# An antibody Fv against the SWIB/MDM2 domain of yeast translation machinery-associated protein 64

Target domain, from Saccharomyces cerevisiae: TLYKPFNLAKDLLKEVNLASHTYYTSQDIRSAVSQYISVKNLADTKDKGKVIMDDLLFDMVNKKKKVLNASRIIARGEILHPLLTN

Starting Fv: VH: QVQLQQSGPRLVRPSQTLSLTCAISGDSVSNIGYSWSWIRQSPSRGLEWLGRTYSNNPGVDDYAVSVKSRITVNPDTSRNQFTLQLNSVTPEDTALYYCARGNYGDDGLGVYFAYWGQGTLVTVSS VL: QSALTQPASVSGSPGQSITISCTGTSSDVGNDDFVSWYQQHPDKAPKVLLYEVSKRASGVSSRFSGSKSGNTASLTISGLQAEDQADYHCSSDPDFKRIVFGGGTKLTVL

Co-folded model of the target and the binder:
């Protein structure tokens, strides 16, 4: 399955120097998100099974909807599904 | 099929630099969907991940704390390979060295290694 | 020193089931489902059996299964066969920056 990124996803891909493609495989997206989290040091230092989302990742996961009191902390296993369904 | 073929010296003297090469066939080192790792194995330490490179961001590669000050992993897109350089080796760096392609799992972005090179036994001694 | 603890050796007879444990911290194992298992025969590179605790890699027999409870992941081999005699390694991807391995377990089939 090939993916064509939306505007927010293009910003993430640019931050990890991967924005040169029109279409991406599932592995491409997984690699980019993993690199983004690593480069931006978003892994929770106290609970490494969690990610503390910055503004960009938070908006991508919540589909840019403002959810009152939505947590910035997400379990690592819950990140990918919202991102691939876009 | 994807194959990883290793090359490099089998004997290195203490204080010198250990350099190994992993040539890739059936895939490209510039494939953004994978990372490219070096892993070594010794009787005393078992398998030990050393580091990896992402062809898109070589300056932000990940390295194990135990070797971080001495290691570099570099992609070479023109030759479709990646290299290990480990500076200032000691006899404790004697090990069987493997290269491997890092695949991402289905959930949570965990990495596992589905493709490995054949291994290169490197001895560090006078 | 391995970050993950495995027994040094285990043994079993053909047809039996055996279990190999892999224990670490909650950050390395307990809170994450990113444990992988590798089989290694003498003079061969490791071969992935399982990833994400329990998912079998392509072509791997259903005799191999995995589970995790607390800070311990387990590989179970049912219907033990002579060719299962090998070293077994667990690994984890705890924080997007490093991979950790267990010390390895030698399985002997008697």
């Amino acid at each position: 399955t090939l993916y064509k990124p939306f505007n927010l996803a293009k910003d993430l891909l640019k931050e990890v120097n991967l924005a040169s493609h029109t279409y991406y495989t599932s592995q491409d997206i997984r690699s980019a998100v993993s690199q983004y989290i690593s480069v931006k040091n978003l892994a929770d230092t106290k609970d490494k099974g969690k990610v503390i989302m910055d503004d960009l990742l938070f908006d991508m996961v919540n589909k840019k909807k403002k959810v009152l009191n939505a947590s910035r902390i997400i379990a690592r296993g819950e990140i990918l599904h919202p991102l691939l369904t876009n | 099929q994807v194959q990883l073929q290793q090359s490099g010296p089998r004997l290195v003297r203490p204080s010198q630099t250990l350099s190994l090469t992993c040539a890739i066939s059936g895939d490209s080192v510039s494939n953004i969907g994978y990372s490219w790792s070096w892993i070594r194995q010794s009787p005393s330490r078992g398998l030990e991940w050393l580091g990896r490179t992402y062809s898109n961001n070589p300056g932000v590669d990940d390295y194990a704390v135990s070797v971080k000050s001495r290691i570099t992993v570099n992609p070479d897109t023109s030759r479709n390979q990646f290299t290990l350089q480990l500076n200032s080796v000691t006899p404790e760096d004697t090990a069987l060295y493997y290269c491997a392609r890092g695949n991402y799992g289905d959930d949570g972005l965990g990495v596992y290694f589905a493709y490995w090179g054949q291994g290169t036994l490197v001895t560090v001694s006078s | 020193q391995s970050a993950l603890t495995q027994p040094a050796s285990v043994s079993g007879s053909p047809g039996q089931s055996i279990t190999i444990s892999c224990t670490g911290t909650s950050s390395d194992v307990g809170n994450d489902d990113f444990v992988s298992w590798y089989q290694q025969h003498p003079d061969k590179a490791p071969k992935v059996l399982l990833y994400e605790v329990s998912k079998r890699a392509s072509g791997v027999s259903s005799r191999f299964s995995g589970s995790k409870s607390g800070n311990t992941a387990s590989l179970t081999i049912s219907g033990l066969q002579a060719e299962d005699q090998a070293d077994y390694h667990c690994s984890s991807d705890p924080d997007f920056k490093r991979i950790v391995f267990g010390g390895g377990t030698k399985l002997t089939v008697l």

The site centred on a target helix running from Gln27 to Val39. Around it lay a patch from Val16 to Tyr24, a loop carrying Lys46, Asp47 and Lys48, and a helical stretch with Arg76, Gly77 and Leu80.

All structures and outcomes here were computed, and none was confirmed by experiment. Each step modified the best design so far, called the parent sequence. Numbering is sequential along each chain and follows no antibody scheme.

## CDR-H2 beside Val16 and Gln35

Step 1 changed heavy-chain asparagine 57 to serine, and predicted engagement of the target persisted about unchanged. Asn57 had packed against target Val16 and hydrogen-bonded to its backbone and to Gln35. The shorter serine only grazed target Asn17, which suggested that those bonds contributed little. The mutation was not kept.

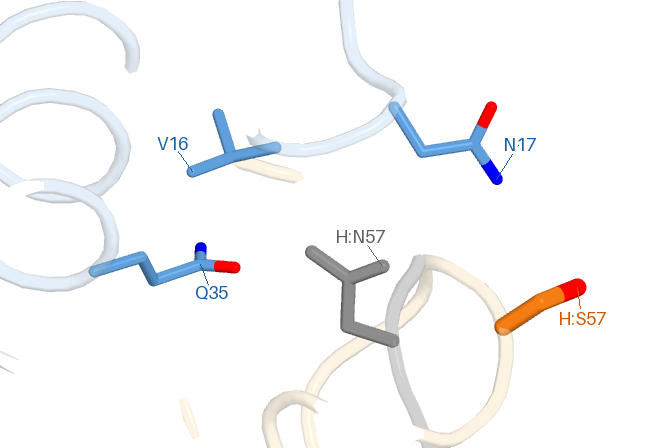
Heavy-chain asparagine 57 to serine, with the old side chain gray, the new one orange, and target Val16, Asn17 and Gln35 blue. Throughout, dashed lines are the polar contacts of just the one model drawn; some don't hold up in repeat predictions, and the text doesn't count them.

In step 2, the binder with heavy-chain asparagine 56 changed to phenylalanine was expected to bind about as avidly as the parent sequence. Hydrogen bonds to target Val16, Asn17 and Gln35 gave way to a ring lying against Leu18 and His21, while heavy-chain Asn57 gained a bond to target Asn17. The new contacts may have offset the lost ones. Asn56 stayed.

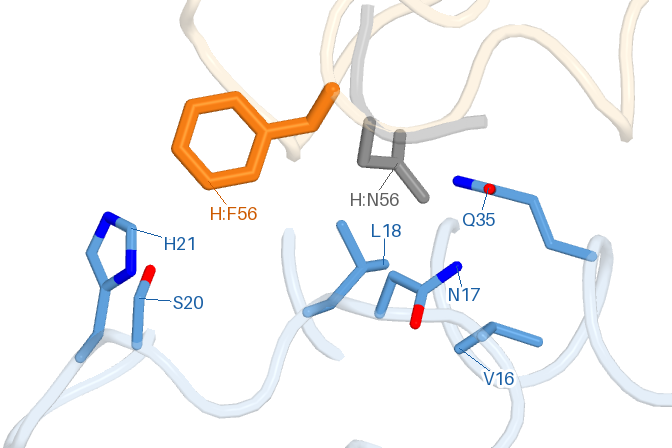
Heavy-chain asparagine 56 to phenylalanine, near target Val16, Asn17, Leu18, His21 and Gln35.

## The Lys48 loop, Gly77 and the CDR-H2 edge

Step 3 changed heavy-chain aspartate 107 to lysine, light-chain valine 29 to tryptophan and light-chain proline 94 to glutamate. Binding was predicted to be better, and all three were carried forward. In CDR-H3, Lys107 rested on target Gly77, which the aspartate had hardly reached. In CDR-L1, Trp29 brushed target Lys48, where valine had made no steady contact.

In CDR-L3, Glu94 exchanged proline's backbone hydrogen bond to target Arg76 for packing and a salt bridge with Lys48. That lysine also ceased to sit near the like charge of light-chain Arg98, although heavy-chain Leu109 lost contacts with target Ser34 and Arg76. Better charge pairing was a plausible cause, but no single mutation could be credited.

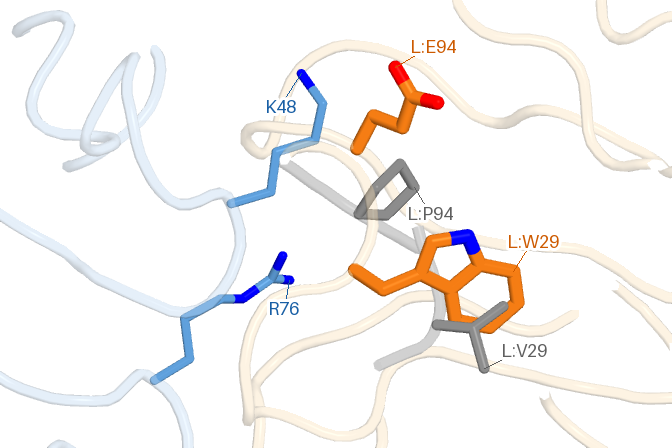
Light-chain proline 94 to glutamate and valine 29 to tryptophan, with target Lys48 and Arg76.

Step 4 changed heavy-chain glycine 108 to tryptophan, and modelled engagement intensified. This CDR-H3 position retained its backbone hydrogen bond to target Arg76 and now also packed against Arg76 and Gly77. A broad indole ring can lie along an arginine and cover the backbone exposed at a glycine, which probably explained the gain. Heavy-chain Pro58 also settled against target Val16 and Gln35. Trp108 was kept.

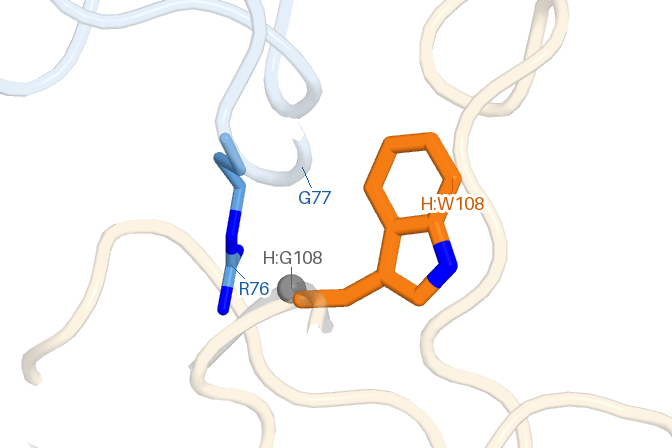
Heavy-chain glycine 108 to tryptophan, with target Arg76 and Gly77.

With heavy-chain proline 58 changed to lysine in step 5, the binder was expected to bind about as avidly as the parent sequence. The lysine gave up proline's packing on target Val16 and Gln35 and found no lasting partner. Heavy-chain Asn56 and Trp108 lost hydrogen bonds, but Asn57 picked up target Val16 and Asn17, perhaps in compensation. Pro58 was retained.

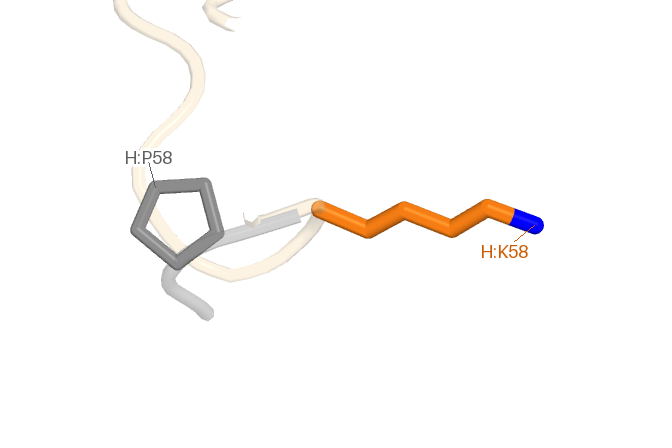
Heavy-chain proline 58 to lysine, with the old binder laid onto the new pose and no target residue close enough to draw.

When step 6 changed light-chain aspartate 28 to glutamine, binding was predicted to be slightly better. The CDR-L1 aspartate had packed against target Lys48 and formed a salt bridge with it, whereas the neutral glutamine only skimmed Lys46, Asp47 and Lys48. These contacts did not explain the small gain. Gln28 entered the parent sequence.

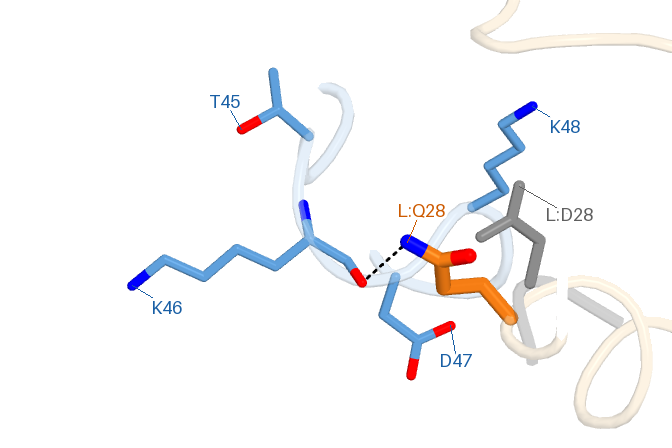
Light-chain aspartate 28 to glutamine, beside target Thr45, Lys46, Asp47 and Lys48.

Step 7 changed heavy-chain valine 60 to arginine, light-chain glutamine 28 back to aspartate and light-chain aspartate 32 to leucine. Computed engagement intensified slightly, and all three were kept. Light-chain Asp28 regained its salt bridge to target Lys48, bonded to it backbone to backbone, and packed on Lys46 and Lys48. Arg60 largely lost valine's contact with target Val39, and Leu32 lost aspartate's with Gly49.

Light-chain Phe34 now covered target Gly49, while light-chain Phe96 and Lys97 added contacts with target Ser38. Since removing the same aspartate at position 28 had just helped slightly, its return could not be assumed to have caused this gain.

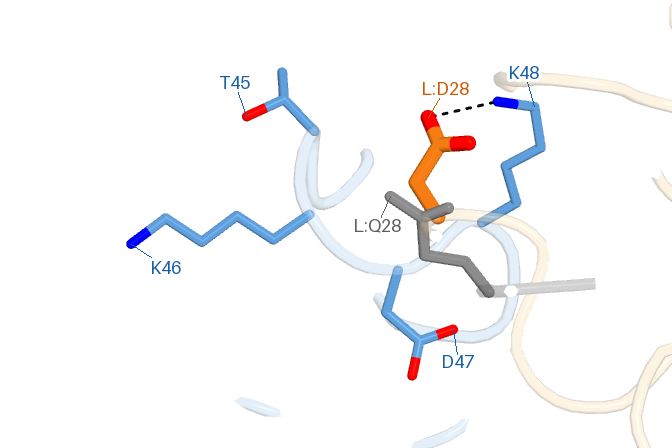
Light-chain glutamine 28 to aspartate, beside target Thr45, Lys46, Asp47 and Lys48.

## The central helix and its flanks

In step 8, the binder with heavy-chain tyrosine 104 changed to threonine was expected to bind about as avidly as the parent sequence. Threonine preserved the backbone hydrogen bonds to target Gln27 and Arg30 and the packing on Arg30, but no longer reached Ser31 or Ser34. Some contacts with target Arg76 also lapsed. The ring at this CDR-H3 position therefore seemed dispensable, though Tyr104 stayed.

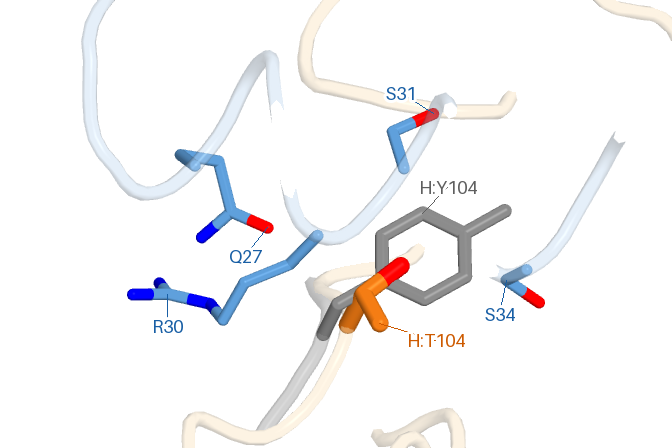
Heavy-chain tyrosine 104 to threonine, with target Gln27, Arg30, Ser31 and Ser34.

When step 9 changed heavy-chain isoleucine 32 to lysine, binding was predicted to be far poorer. In CDR-H1, Ile32 had nestled among target Leu18, His21, Tyr24 and Asp28, with its backbone bonded to Ser31. The variant could not be placed on the target with confidence, so its contacts offered no explanation. It was discarded.

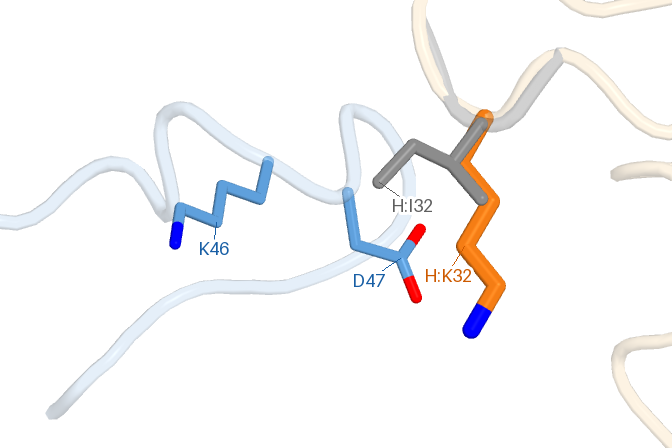
Heavy-chain isoleucine 32 to lysine, with the old binder laid onto the new pose and target Lys46 and Asp47 drawn.

Step 10 again changed heavy-chain isoleucine 32 to lysine, together with heavy-chain asparagine 103 to glutamine and light-chain glutamate 94 to leucine. Predicted engagement persisted about unchanged. Here Lys32 reproduced isoleucine's contacts and added a salt bridge to target Asp28. Gln103 grazed target Gln27 and Leu94 leaned on target Lys48, as their predecessors had in the parent sequence.

Lysine could thus fit this partly hydrophobic patch, presumably through its aliphatic stem. The contacts did not reveal why it fared so differently alongside the other mutations. None was kept.

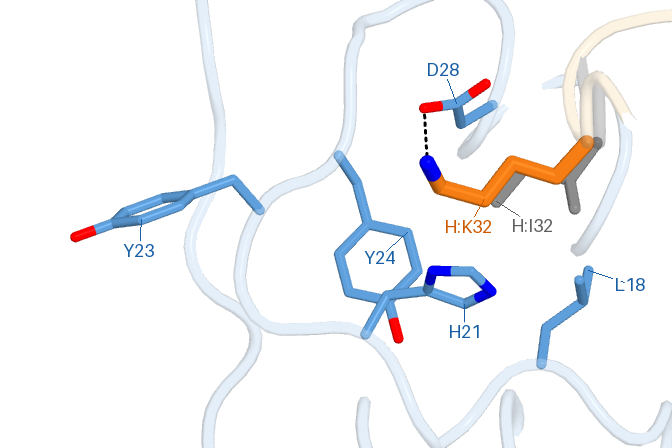
Heavy-chain isoleucine 32 to lysine, among target Leu18, His21, Tyr23, Tyr24 and Asp28.

Step 11 changed heavy-chain tyrosine 34 to glutamate, tyrosine 54 to threonine and tryptophan 108 to glutamine. This binder was expected to bind far less avidly than the parent sequence and was dropped. Tyr34 had lain against target Gln27, Tyr54 against Gln35, and Trp108 against Arg76 and Gly77. No reliable pose emerged. Losing aromatic packing from all three heavy-chain loops was a likely cause, but the share of each mutation was unknown.

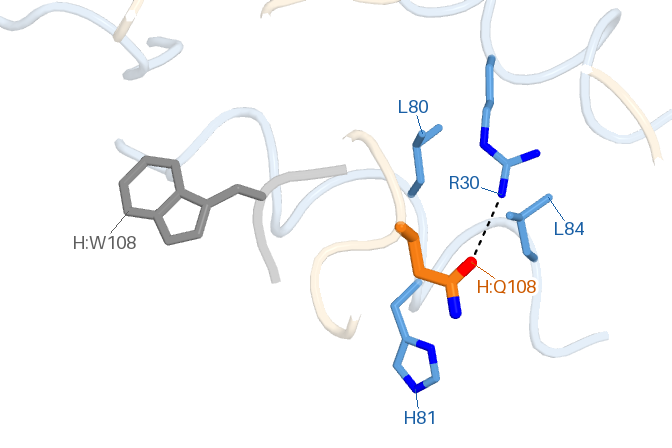
Heavy-chain tryptophan 108 to glutamine, with the old binder laid onto the new pose and target Arg30, Leu80, His81 and Leu84 drawn.

## The light chain from Ser38 to Lys48 of the target

When step 12 returned light-chain tryptophan 29 to valine, binding was predicted to be comparable. Valine lost the packing on target Lys48, and light-chain Asp28 loosened its hold there, but light-chain Ser2 and Asn31 took up contacts with that lysine. The tryptophan appeared unnecessary in this background, although it remained in the parent sequence.

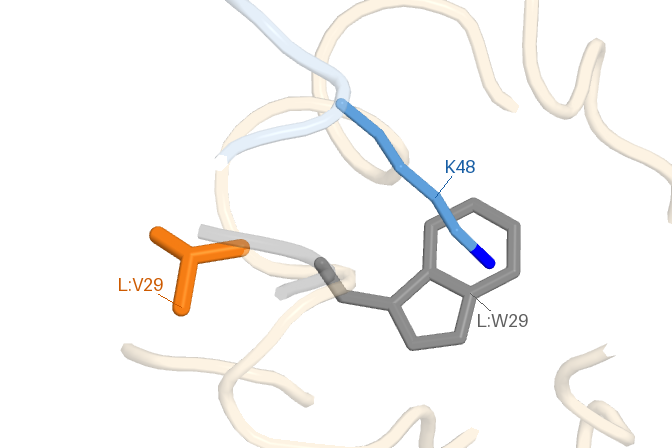
Light-chain tryptophan 29 to valine, with target Lys48.

Step 13 changed heavy-chain asparagine 57 to lysine, light-chain aspartate 28 to isoleucine and light-chain lysine 97 to asparagine. Modelled engagement stayed about level. Ile28 gave up the salt bridge to target Lys48 but kept the packing and backbone bond. The shorter Asn97 lost hydrogen bonds to target Ser38 and Asn41. Lys57 moved against target Asn17 and heavy-chain Arg60 reached target Val16, possibly balancing the losses. The set was not adopted.

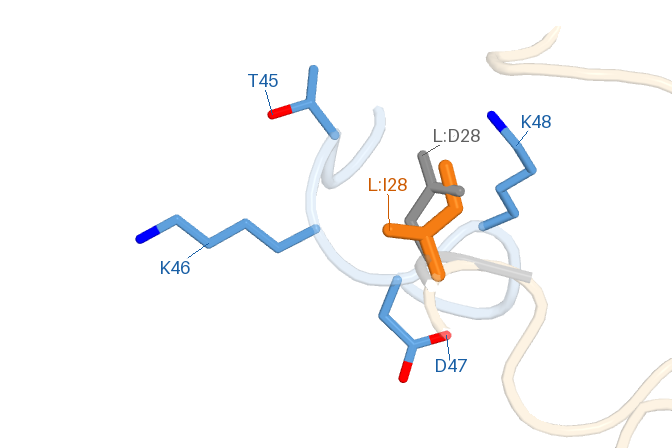
Light-chain aspartate 28 to isoleucine, beside target Thr45, Lys46, Asp47 and Lys48.

With light-chain aspartate 95 changed to serine in step 14, the binder was expected to bind about as avidly as the parent sequence. Both residues made only glancing contact with target Ala43. Asp95 had paired with target Lys48 in the starting design but no longer did, which may explain why its charge mattered little. The serine was not kept.

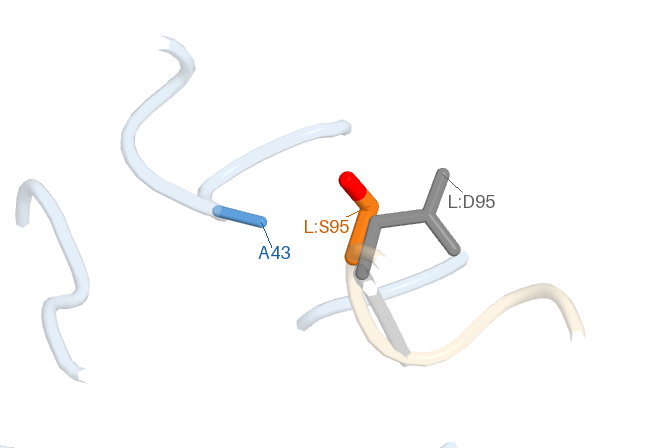
Light-chain aspartate 95 to serine, with target Ala43.

## Around Gln27, Ala43 and Gly77

Step 15 changed heavy-chain isoleucine 32 to threonine, tyrosine 34 to glutamine and glycine 105 to tryptophan. Binding was predicted to be far poorer, and the set was rejected. Ile32 had occupied the target's Leu18 patch, Tyr34 had covered Gln27, and Gly105 had just reached Arg30 and Leu80. The variant had no trustworthy placement, so lost CDR-H1 packing and crowding by the tryptophan both remained conjectures.

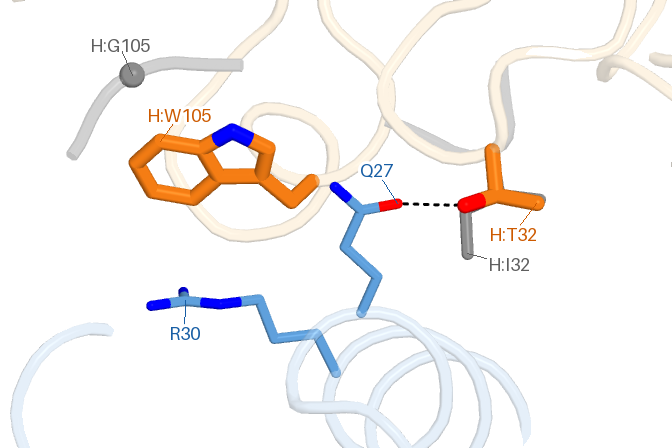
Heavy-chain isoleucine 32 to threonine and glycine 105 to tryptophan, with the old binder laid onto the new pose and target Gln27 and Arg30 drawn.

Step 16 changed heavy-chain asparagine 57 to leucine, light-chain tryptophan 29 to aspartate and light-chain aspartate 95 to phenylalanine. Computed engagement persisted about unchanged. Leu57 gained packing on target Val16 and Gln35, and Phe95 spread over target Ala43, Asp44, Thr45 and Lys48. Asp29 lost tryptophan's contact with Lys48, and other light-chain contacts with target Gly49 and Arg76 lapsed. Gains and losses may have cancelled, and the parent sequence stood.

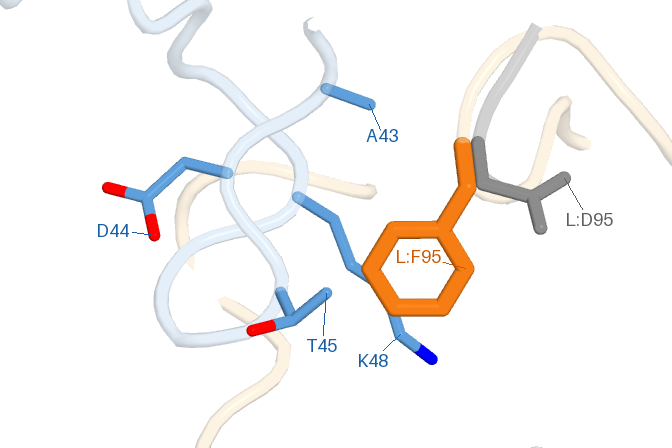
Light-chain aspartate 95 to phenylalanine, with target Ala43, Asp44, Thr45 and Lys48.

In step 17, the binder with heavy-chain lysine 107 changed to tyrosine was expected to bind about as avidly as the parent sequence. Tyrosine still rested on target Gly77 and added a hydrogen bond to its backbone, while heavy-chain Trp108 and Leu109 lost their backbone bonds to target Arg76. A positive charge at 107 seemed unnecessary, but Lys107 stayed.

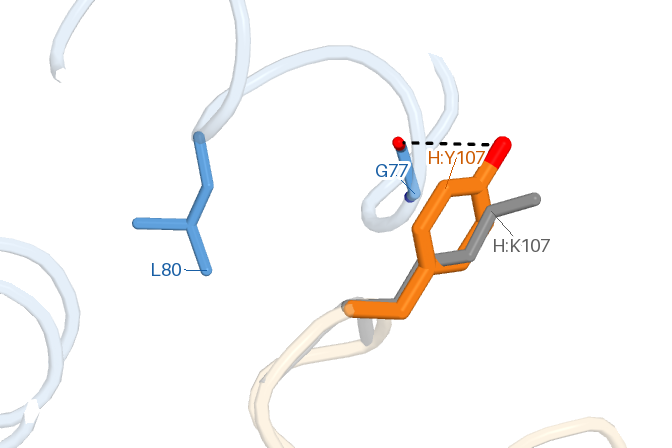
Heavy-chain lysine 107 to tyrosine, with target Gly77 and Leu80.

## The whole interface

The best design came from step 7. It had a confidently modelled interface and was predicted to bind far better than the start. It differed by heavy-chain Arg60, Lys107 and Trp108 and light-chain Trp29, Leu32 and Glu94.

Final Fv: VH: QVQLQQSGPRLVRPSQTLSLTCAISGDSVSNIGYSWSWIRQSPSRGLEWLGRTYSNNPGRDDYAVSVKSRITVNPDTSRNQFTLQLNSVTPEDTALYYCARGNYGDKWLGVYFAYWGQGTLVTVSS VL: QSALTQPASVSGSPGQSITISCTGTSSDWGNLDFVSWYQQHPDKAPKVLLYEVSKRASGVSSRFSGSKSGNTASLTISGLQAEDQADYHCSSDEDFKRIVFGGGTKLTVL

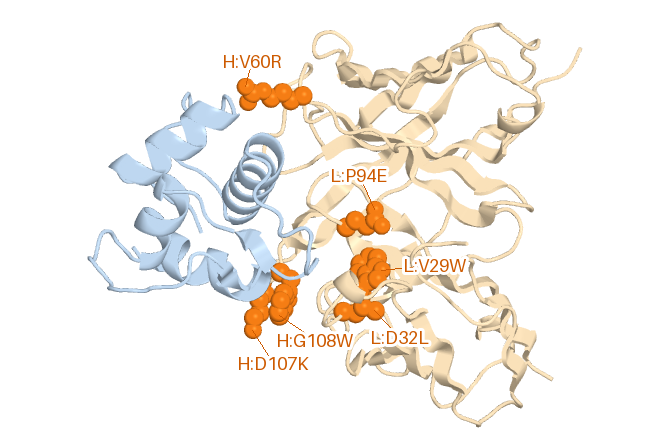
The final complex, with the target pale blue, the binder pale orange and the side chains that differ from the start as orange spheres.

The predictions favored a large aromatic at heavy-chain 108, over target Arg76 and Gly77, where tryptophan gave the clearest gain from a single mutation. They also favored keeping heavy-chain Ile32 in the target's Leu18, His21 and Tyr24 patch, and heavy-chain Tyr34 and Tyr54 on the central helix, although those tyrosines were only changed in combinations. At heavy-chain 104, a smaller residue that kept the backbone bonds sufficed.

In the light chain, Phe96 spanned the target's central helix and Arg76, and Asp93 paired with that arginine, but neither was tested. The target's Lys48 loop accepted acidic, neutral and hydrophobic partners, with no particular salt bridge appearing essential. Heavy-chain 56 to 58 were similarly tolerant.

The predictions argued against placing lysine alone at heavy-chain 32, replacing several heavy-chain aromatics with polar residues at once, or making CDR-H1 more polar while adding bulk at heavy-chain 105.